# Fitting a nanobody to a LytTR domain

A tyrosine lies on one strand of this target, offering a binder both an aromatic ring and a hydrogen-bonding tip. Other greasy side chains and a lysine-bearing helix share the site. The target is a LytTR family DNA-binding domain-containing protein from *Fructilactobacillus sanfranciscensis*, possibly just one domain of it, and the binder is a 117-residue nanobody.

Target sequence: MLFLPQIVRFYTENGAVICETDNQHHYRIKERIYFLHNQLPKEMFLQISSAEIVNINKIDYFSLSKAGRYQINLTNGTLTYVSRRFVKTIKEDLS

Starting nanobody: QVQLQESGGGLVQPGGSLRLSCAASGSIIEINHVGWYRQAPGKQREPVAISLTERLLLYAEPVKGRFTISRDNAQNKVYLQMNSLKPEDTAVYYCWLRDDDTEDDSWGQGTQVTVSS

Co-folded model of the target and the binder:
Amino acid sequence: MLFLPQIVRFYTENGAVICETDNQHHYRIKERIYFLHNQLPKEMFLQISSAEIVNINKIDYFSLSKAGRYQINLTNGTLTYVSRRFVKTIKEDLS
Amino acid sequence: QVQLQESGGGLVQPGGSLRLSCAASGSIIEINHVGWYRQAPGKQREPVAISLTERLLLYAEPVKGRFTISRDNAQNKVYLQMNSLKPEDTAVYYCWLRDDDTEDDSWGQGTQVTVSS
């Protein structure tokens, strides 16, 4: 069992859901992204695309790409992007 | 038409603090993206801090750990607390609102922040 505050994100790779931690360990999770989205504490984890959930407390900084996407750097050095469609989903999760 | 009005700019010494305020009318900040951009002389306007939701707050690398964006949804205001200011932070700071549905951007008139000995 993984300790939630150590988790940076959950993402999909080659059909598997991967849990990534602060120290860049990667664990395969049997659960799907949609199930994790429904079960994880919403004050800590937000779904940012169909394939990815991030820990809000592990966002380091952002930049705006030339295409206007929000590029997010996580505290462990991982780079990802917020899908515009999922900004509305994030809002529903936090209300 | 959305109207954004900034206040709180000024002259401050390096290491000092300022708090910028933006009052919005014609749109509700709670349901939209809000934030702050800045533009220094001879440079392009750049994002500083963006509040996508009340809890999803994004900061540009040069200001992370020093600036804090916040909202007051009841008064329809957004703030930028600027600590540990550096000469590099000298710029005109613009309040920004993006309508979540239409993706239309609205900008304030700007407020000057000058960090100088």

Every structure and binding verdict here was computed, not measured. Residues are numbered sequentially along each chain, without an antibody numbering scheme.

At the start, the binder's CDR2 loop covered that tyrosine, Y70, and the target's F62 and I72. CDR1 met the helix at V87 and K91, while acidic CDR3 residues paired with the target's R84 and K88. A script chose the substitutions, applying each pair to the current lead.

## H33->T + L57->P

The binder's H33, in CDR1, rested against the target's V87, while L57 in CDR2 had no lasting contact. Of the two designs, the variant was the better predicted binder, and it became the current lead.

T33 only grazed the target's Y70 and K91, and P57 still made no steady contact. The binder's L58 traded Y70 for the target's I59. A smaller residue at 33 may have eased the fit, or proline may have stiffened CDR2.

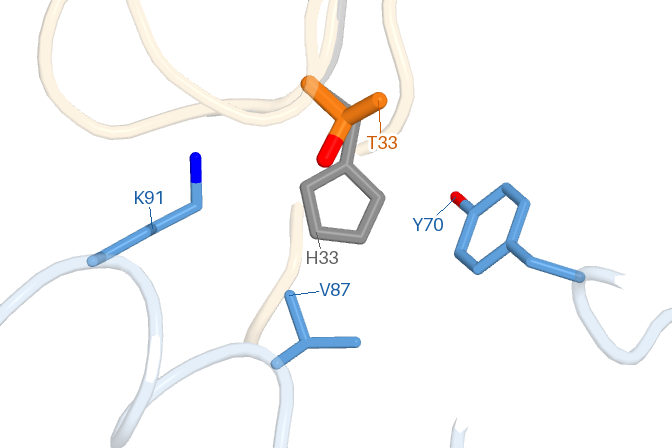
H33->T beside the target's Y70, V87 and K91, with the old side chain gray, the new one orange and target residues blue. Throughout, dashed lines are the polar contacts of just the one model drawn; the text counts only contacts that most of the models share.

## L52->Q + R98->Q

In CDR2, L52 lay against the target's Y70 and made a backbone hydrogen bond to K91. R98, in CDR3, brushed the target's G68 and Y70. On this prediction, the pair would make binding far weaker.

The model could not place the variant reliably. Putting a polar amide where leucine had covered an aromatic ring is a plausible cause, though R98->Q may have contributed.

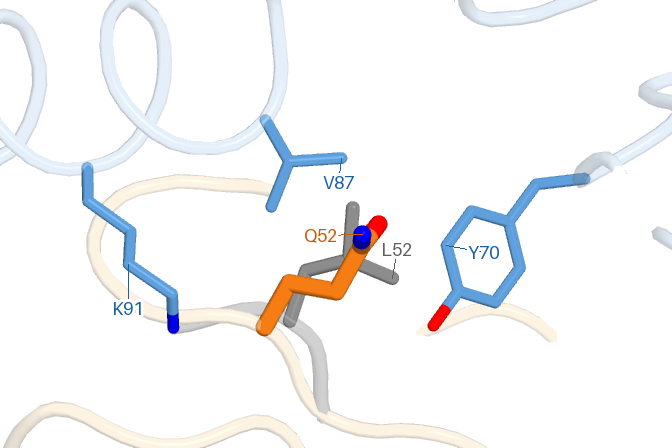
L52->Q, overlaid on the lead's pose, near the target's Y70, V87 and K91.

## I50->W + L52->D

The binder's I50, also in CDR2, sat against the target's F62 and Y70, sharing the tyrosine with L52. Adding these substitutions was expected to loosen binding greatly.

Again no trustworthy pose emerged. Tryptophan may crowd the rings, and aspartate is costly to bury against a hydrophobic surface.

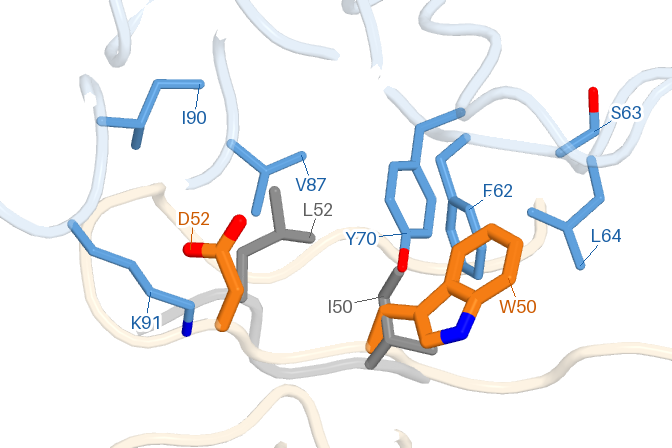
I50->W + L52->D, overlaid on the lead's pose, near the target's F62, L64, Y70 and K91.

## N32->A + I50->R

N32, in CDR1, hydrogen bonded through its backbone to the target's K91, and I50 covered F62 and Y70. The pair was expected to weaken the complex severely.

The binder shifted. R50 reached the target's L64 and hydrogen bonded to Y70 and the G68 backbone, while A32 merely skimmed K91. The binder's P47 lost the target's F62, and its R55 lost L94. New hydrogen bonds apparently could not make up for disturbed hydrophobic packing.

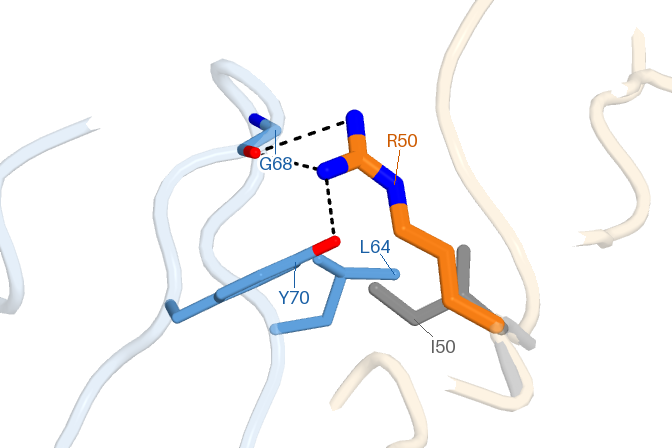
I50->R with the target's L64, G68 and Y70, the old binder overlaid on the new pose.

## I31->A + E103->H

I31, in CDR1, barely reached the target's K91, whereas E103 in CDR3 formed a salt bridge with R84. The predicted binding outlook was neutral, so the current lead stayed.

A31 remained marginal, H103 only brushed R84, and the binder's T53 picked up the target's I90. That salt bridge seemed dispensable, perhaps because water competes well for exposed charges.

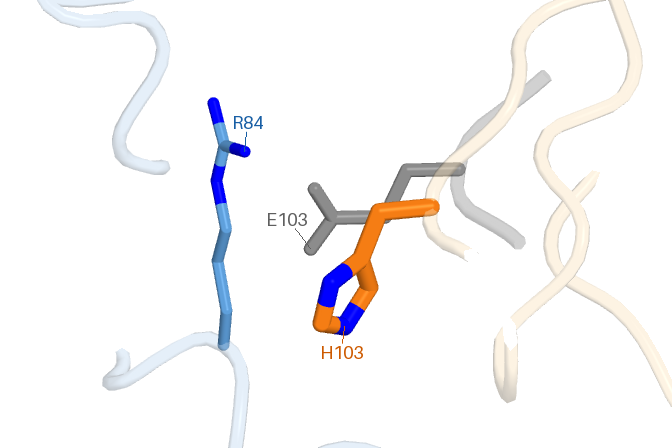
E103->H beside the target's R84.

## T33->L + R55->G

The binder's T33 lightly touched the target's Y70 and K91, and R55 in CDR2 leaned on L94. In the model, this was a strongly affinity-reducing change.

No dependable pose was found. Glycine removes the side chain that met L94 and can make a loop floppier, while leucine may be too large at 33.

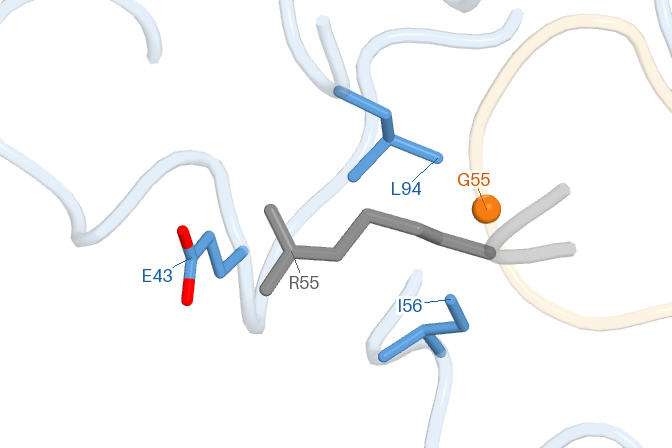
R55->G, overlaid on the lead's pose, near the target's E43, I56 and L94.

## I50->W + R55->K

Here the binder's I50, on the target's F62 and Y70, changed together with R55, on L94. Between lead and variant, the lead was by far the better predicted binder.

W50 still met both rings, and K55 kept L94 and added a hydrogen bond to its backbone. These contacts do not explain the drop. Since lysine resembles arginine, and W50 had already appeared in a poor variant, tryptophan's bulk is the likelier culprit.

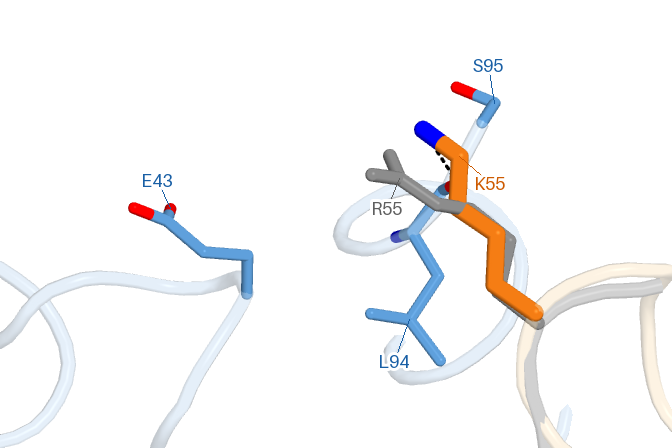
R55->K near the target's E43, L94 and S95.

## I31->G + T33->L

Both CDR1 residues sat at the fringe of the target's K91, with T33 also near Y70. By this prediction, the substitutions would make binding weaker.

G31 made a backbone hydrogen bond to K91, and L33 grazed the target's Y70 and V87. The binder's D101 lost its salt bridge to K88. Leucine may have nudged the neighboring CDR3 without gaining much packing itself.

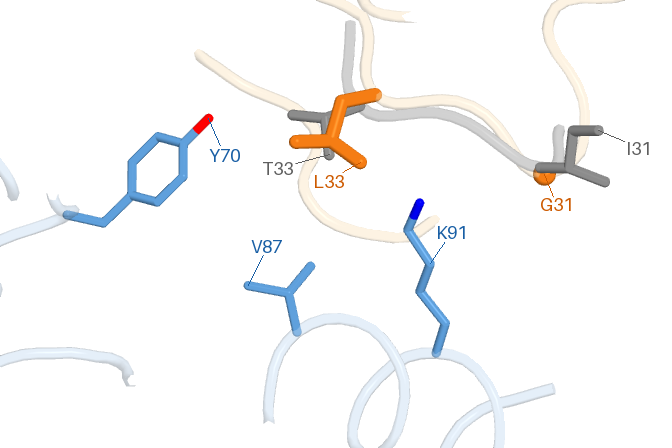
I31->G + T33->L near the target's Y70, V87 and K91.

## I31->G + R98->E

The binder's I31 had only a glancing contact with the target's K91, as R98 did with G68 and Y70. Adding this pair was predicted to tighten binding, and the variant became the current lead.

G31 again hydrogen bonded to K91 through its backbone, and E98 formed a salt bridge with the target's R84. Reversing a positive charge near a basic patch plausibly helped, although neither substitution was tested alone. The result also pointed to L33 as the previous variant's problem.

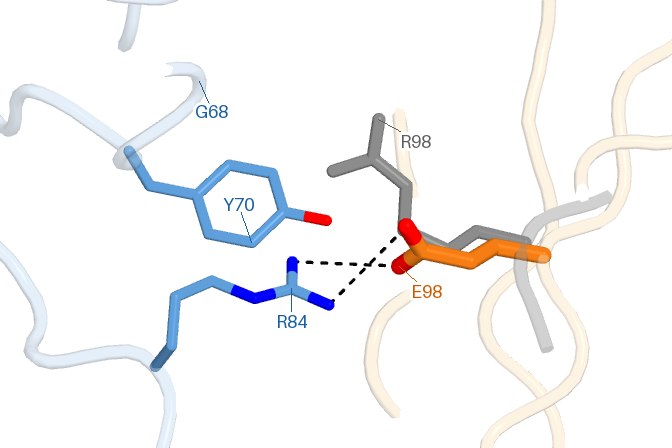
R98->E with the target's G68, Y70 and R84.

## L58->Y + Y59->V

At the end of CDR2, L58 nestled against the target's I59 and F62, and the binder's Y59 made a backbone-to-backbone hydrogen bond with F62. The pair was expected to weaken the complex greatly.

The model found no convincing arrangement. Valine can make the same backbone bond, so the trouble may have been tyrosine's size at 58 or the loss of support from the ring at 59.

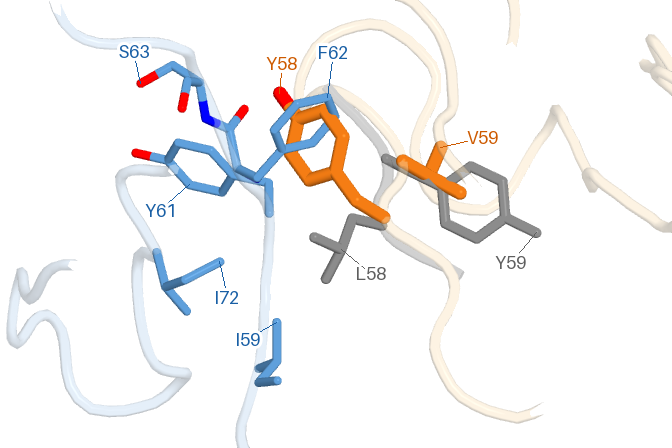
L58->Y + Y59->V, overlaid on the lead's pose, near the target's I59, Y61, F62 and I72.

## N32->F + R55->F

The binder's N32 now only skimmed the target's K91, while R55 lay against L94. The computed outlook for binding was negative.

F32 remained peripheral, and F55 hardly reached L94. A rigid ring may be less able than arginine's flexible chain to settle against that leucine.

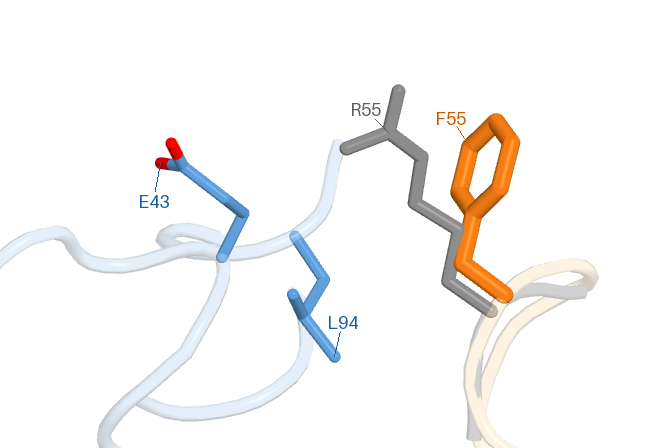
R55->F near the target's E43 and L94.

## L52->Y + L56->F

These CDR2 leucines covered different patches of the target: L52 met Y70, and L56 met L46, I56 and L94. The variant was predicted to reduce affinity sharply.

It had no reliable pose. Both replacements were largely hydrophobic, which suggests that size and shape mattered as well as greasiness.

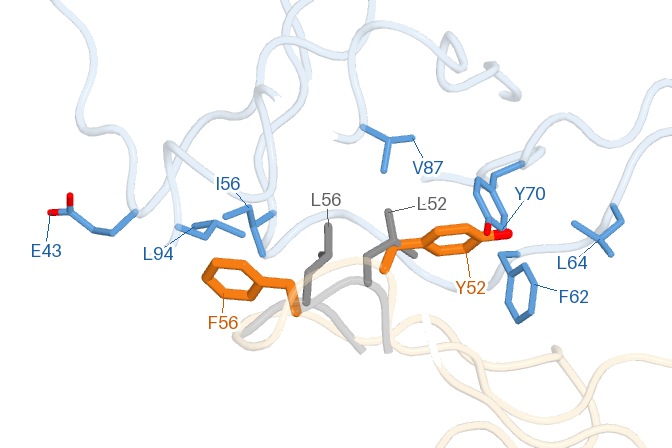
L52->Y + L56->F, overlaid on the lead's pose, near the target's I56, F62, Y70 and L94.

## G31->W + I50->L

The binder's G31 held the target's K91 through its backbone, and I50 covered F62 and Y70. Neither design came out as the clearly better predicted binder, and the current lead stayed.

W31 kept the hydrogen bond and also leaned on K91, while L50 met both rings. Position 31 seemed to have room to spare, and leucine probably sufficed at 50 because it matches isoleucine in size and character.

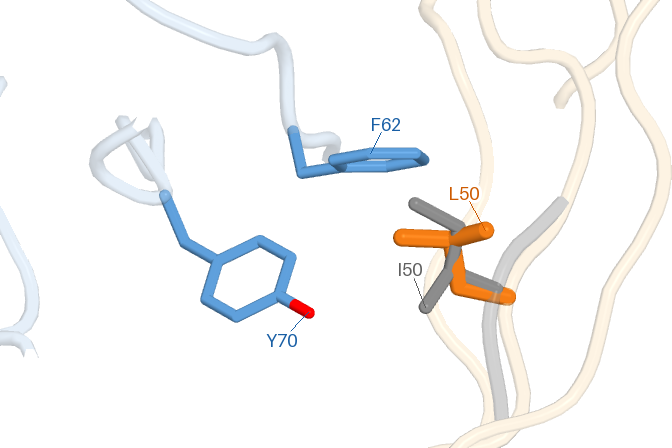
I50->L with the target's F62 and Y70.

## T33->W + R55->F

In this lead, the binder's T33 hydrogen bonded to the target's K91, and R55 rested on L94. On this prediction, the substitutions would make binding much weaker.

W33 spread across the target's Y70, R84, V87 and K88, while F55 just reached the target's I56. The binder's L52 lost Y70, and its T53 lost K91. R55->F had appeared in a milder loss before, so tryptophan probably added harm by displacing established contacts.

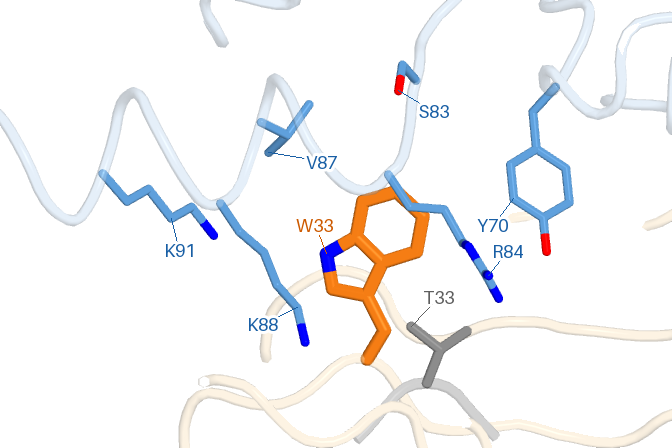
T33->W near the target's Y70, R84, V87, K88 and K91.

## D100->Y + D101->Q

These CDR3 aspartates formed salt bridges with the target's helix, D100 to K91 and D101 to K88. Replacing them was expected to loosen binding.

Y100 lay against K88 and Q101 barely met it, but both bridges were gone. Neutral side chains apparently could not substitute for charge pairing with these lysines.

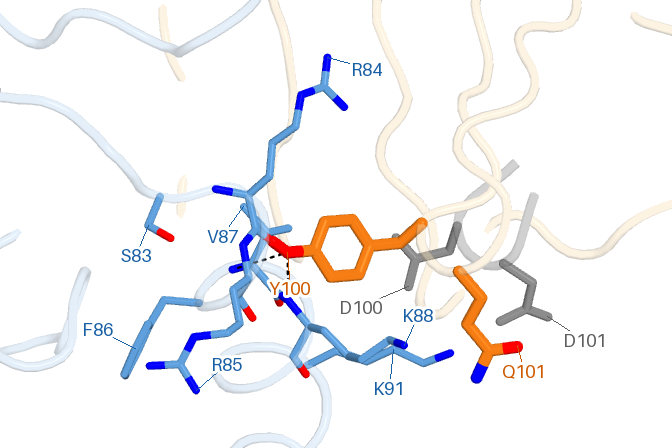
D100->Y + D101->Q near the target's R84, K88 and K91.

## I28->T + T53->H

The binder's I28, in CDR1, had no steady partner, while T53 in CDR2 touched the target's K91. The pair was expected to strengthen the complex, and it was carried into the current lead.

H53 settled against the target's L94 and hydrogen bonded to S95, just past the helix. Histidine offers both a flat face and polar nitrogens, making it the likelier contributor, though an indirect effect of T28, which still lacked a partner, cannot be excluded.

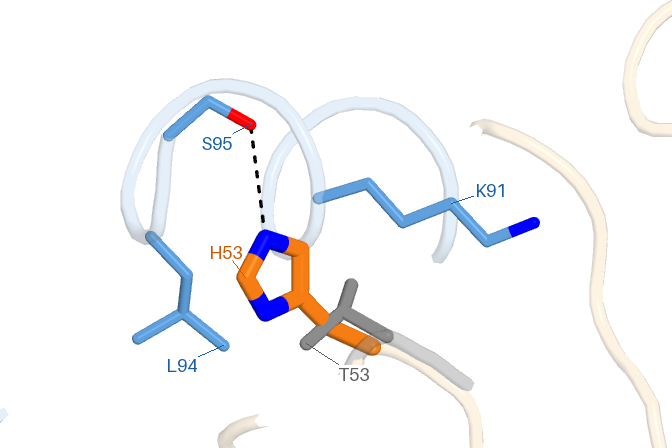
T53->H with the target's K91, L94 and S95.

## I50->P + Y59->L

The binder's I50 covered the target's F62 and Y70, and its Y59 paired with the F62 backbone. The predicted binding outlook was strongly negative.

P50 still touched both rings and L59 kept the backbone bond, but the binder's L58 lost the target's I59 and I72. Proline may have distorted the start of CDR2, or removing tyrosine may have unsettled its far end.

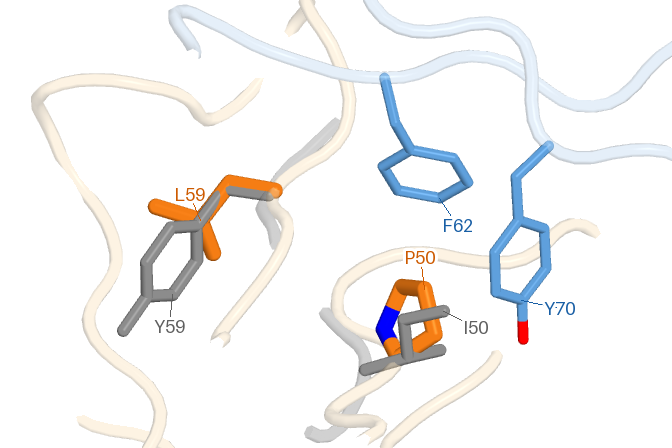
I50->P + Y59->L near the target's F62 and Y70.

## The resulting design

The best design carried I28->T + I31->G + H33->T + T53->H + L57->P + R98->E. It was predicted to bind far better than the starting nanobody, with a confidently modelled interface.

Final nanobody: QVQLQESGGGLVQPGGSLRLSCAASGSTIEGNTVGWYRQAPGKQREPVAISLHERLPLYAEPVKGRFTISRDNAQNKVYLQMNSLKPEDTAVYYCWLEDDDTEDDSWGQGTQVTVSS

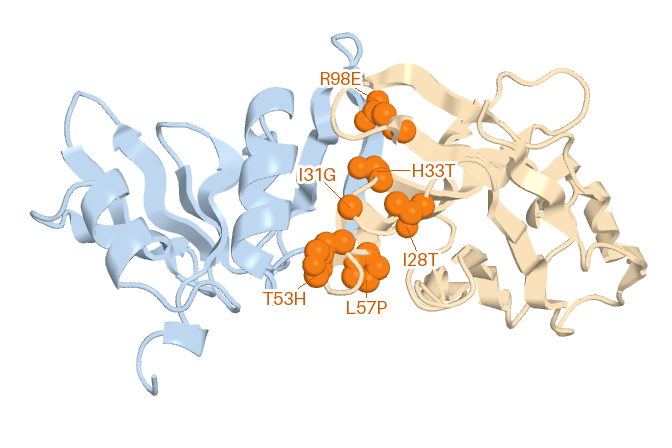
The final complex, with the target pale blue, the binder pale orange and side chains that differ from the start as orange spheres.

## What this target wants

The predictions favor medium-sized aliphatic side chains across CDR2. That means isoleucine or leucine at binder position 50 against the target's F62 and Y70, and leucines at 52, 56 and 58 against Y70, L94 and I72 respectively. The binder's Y59 pairs with the F62 backbone. In the framework, P47 covers the target's F62 and L64, and K64 forms a salt bridge with D60, though neither was varied.

Around the helix, they favor polar partners: threonine at binder position 33 for the target's K91, histidine at 53 for L94 and S95, arginine at 55 for E43 and L94, and aspartates at 100 and 101 for the lysines. Glutamate at 98 belonged to an improved design, although its bridge to R84 was not among the final contacts. Position 31 tolerated small and large residues alike.

Because substitutions came in pairs, individual blame remains uncertain. Still, the predictions argue against bulk at binder position 33, aromatic or polar replacements for the CDR2 aliphatic residues, proline at 50, replacing R55 or Y59, and removing both CDR3 charges that meet the lysines.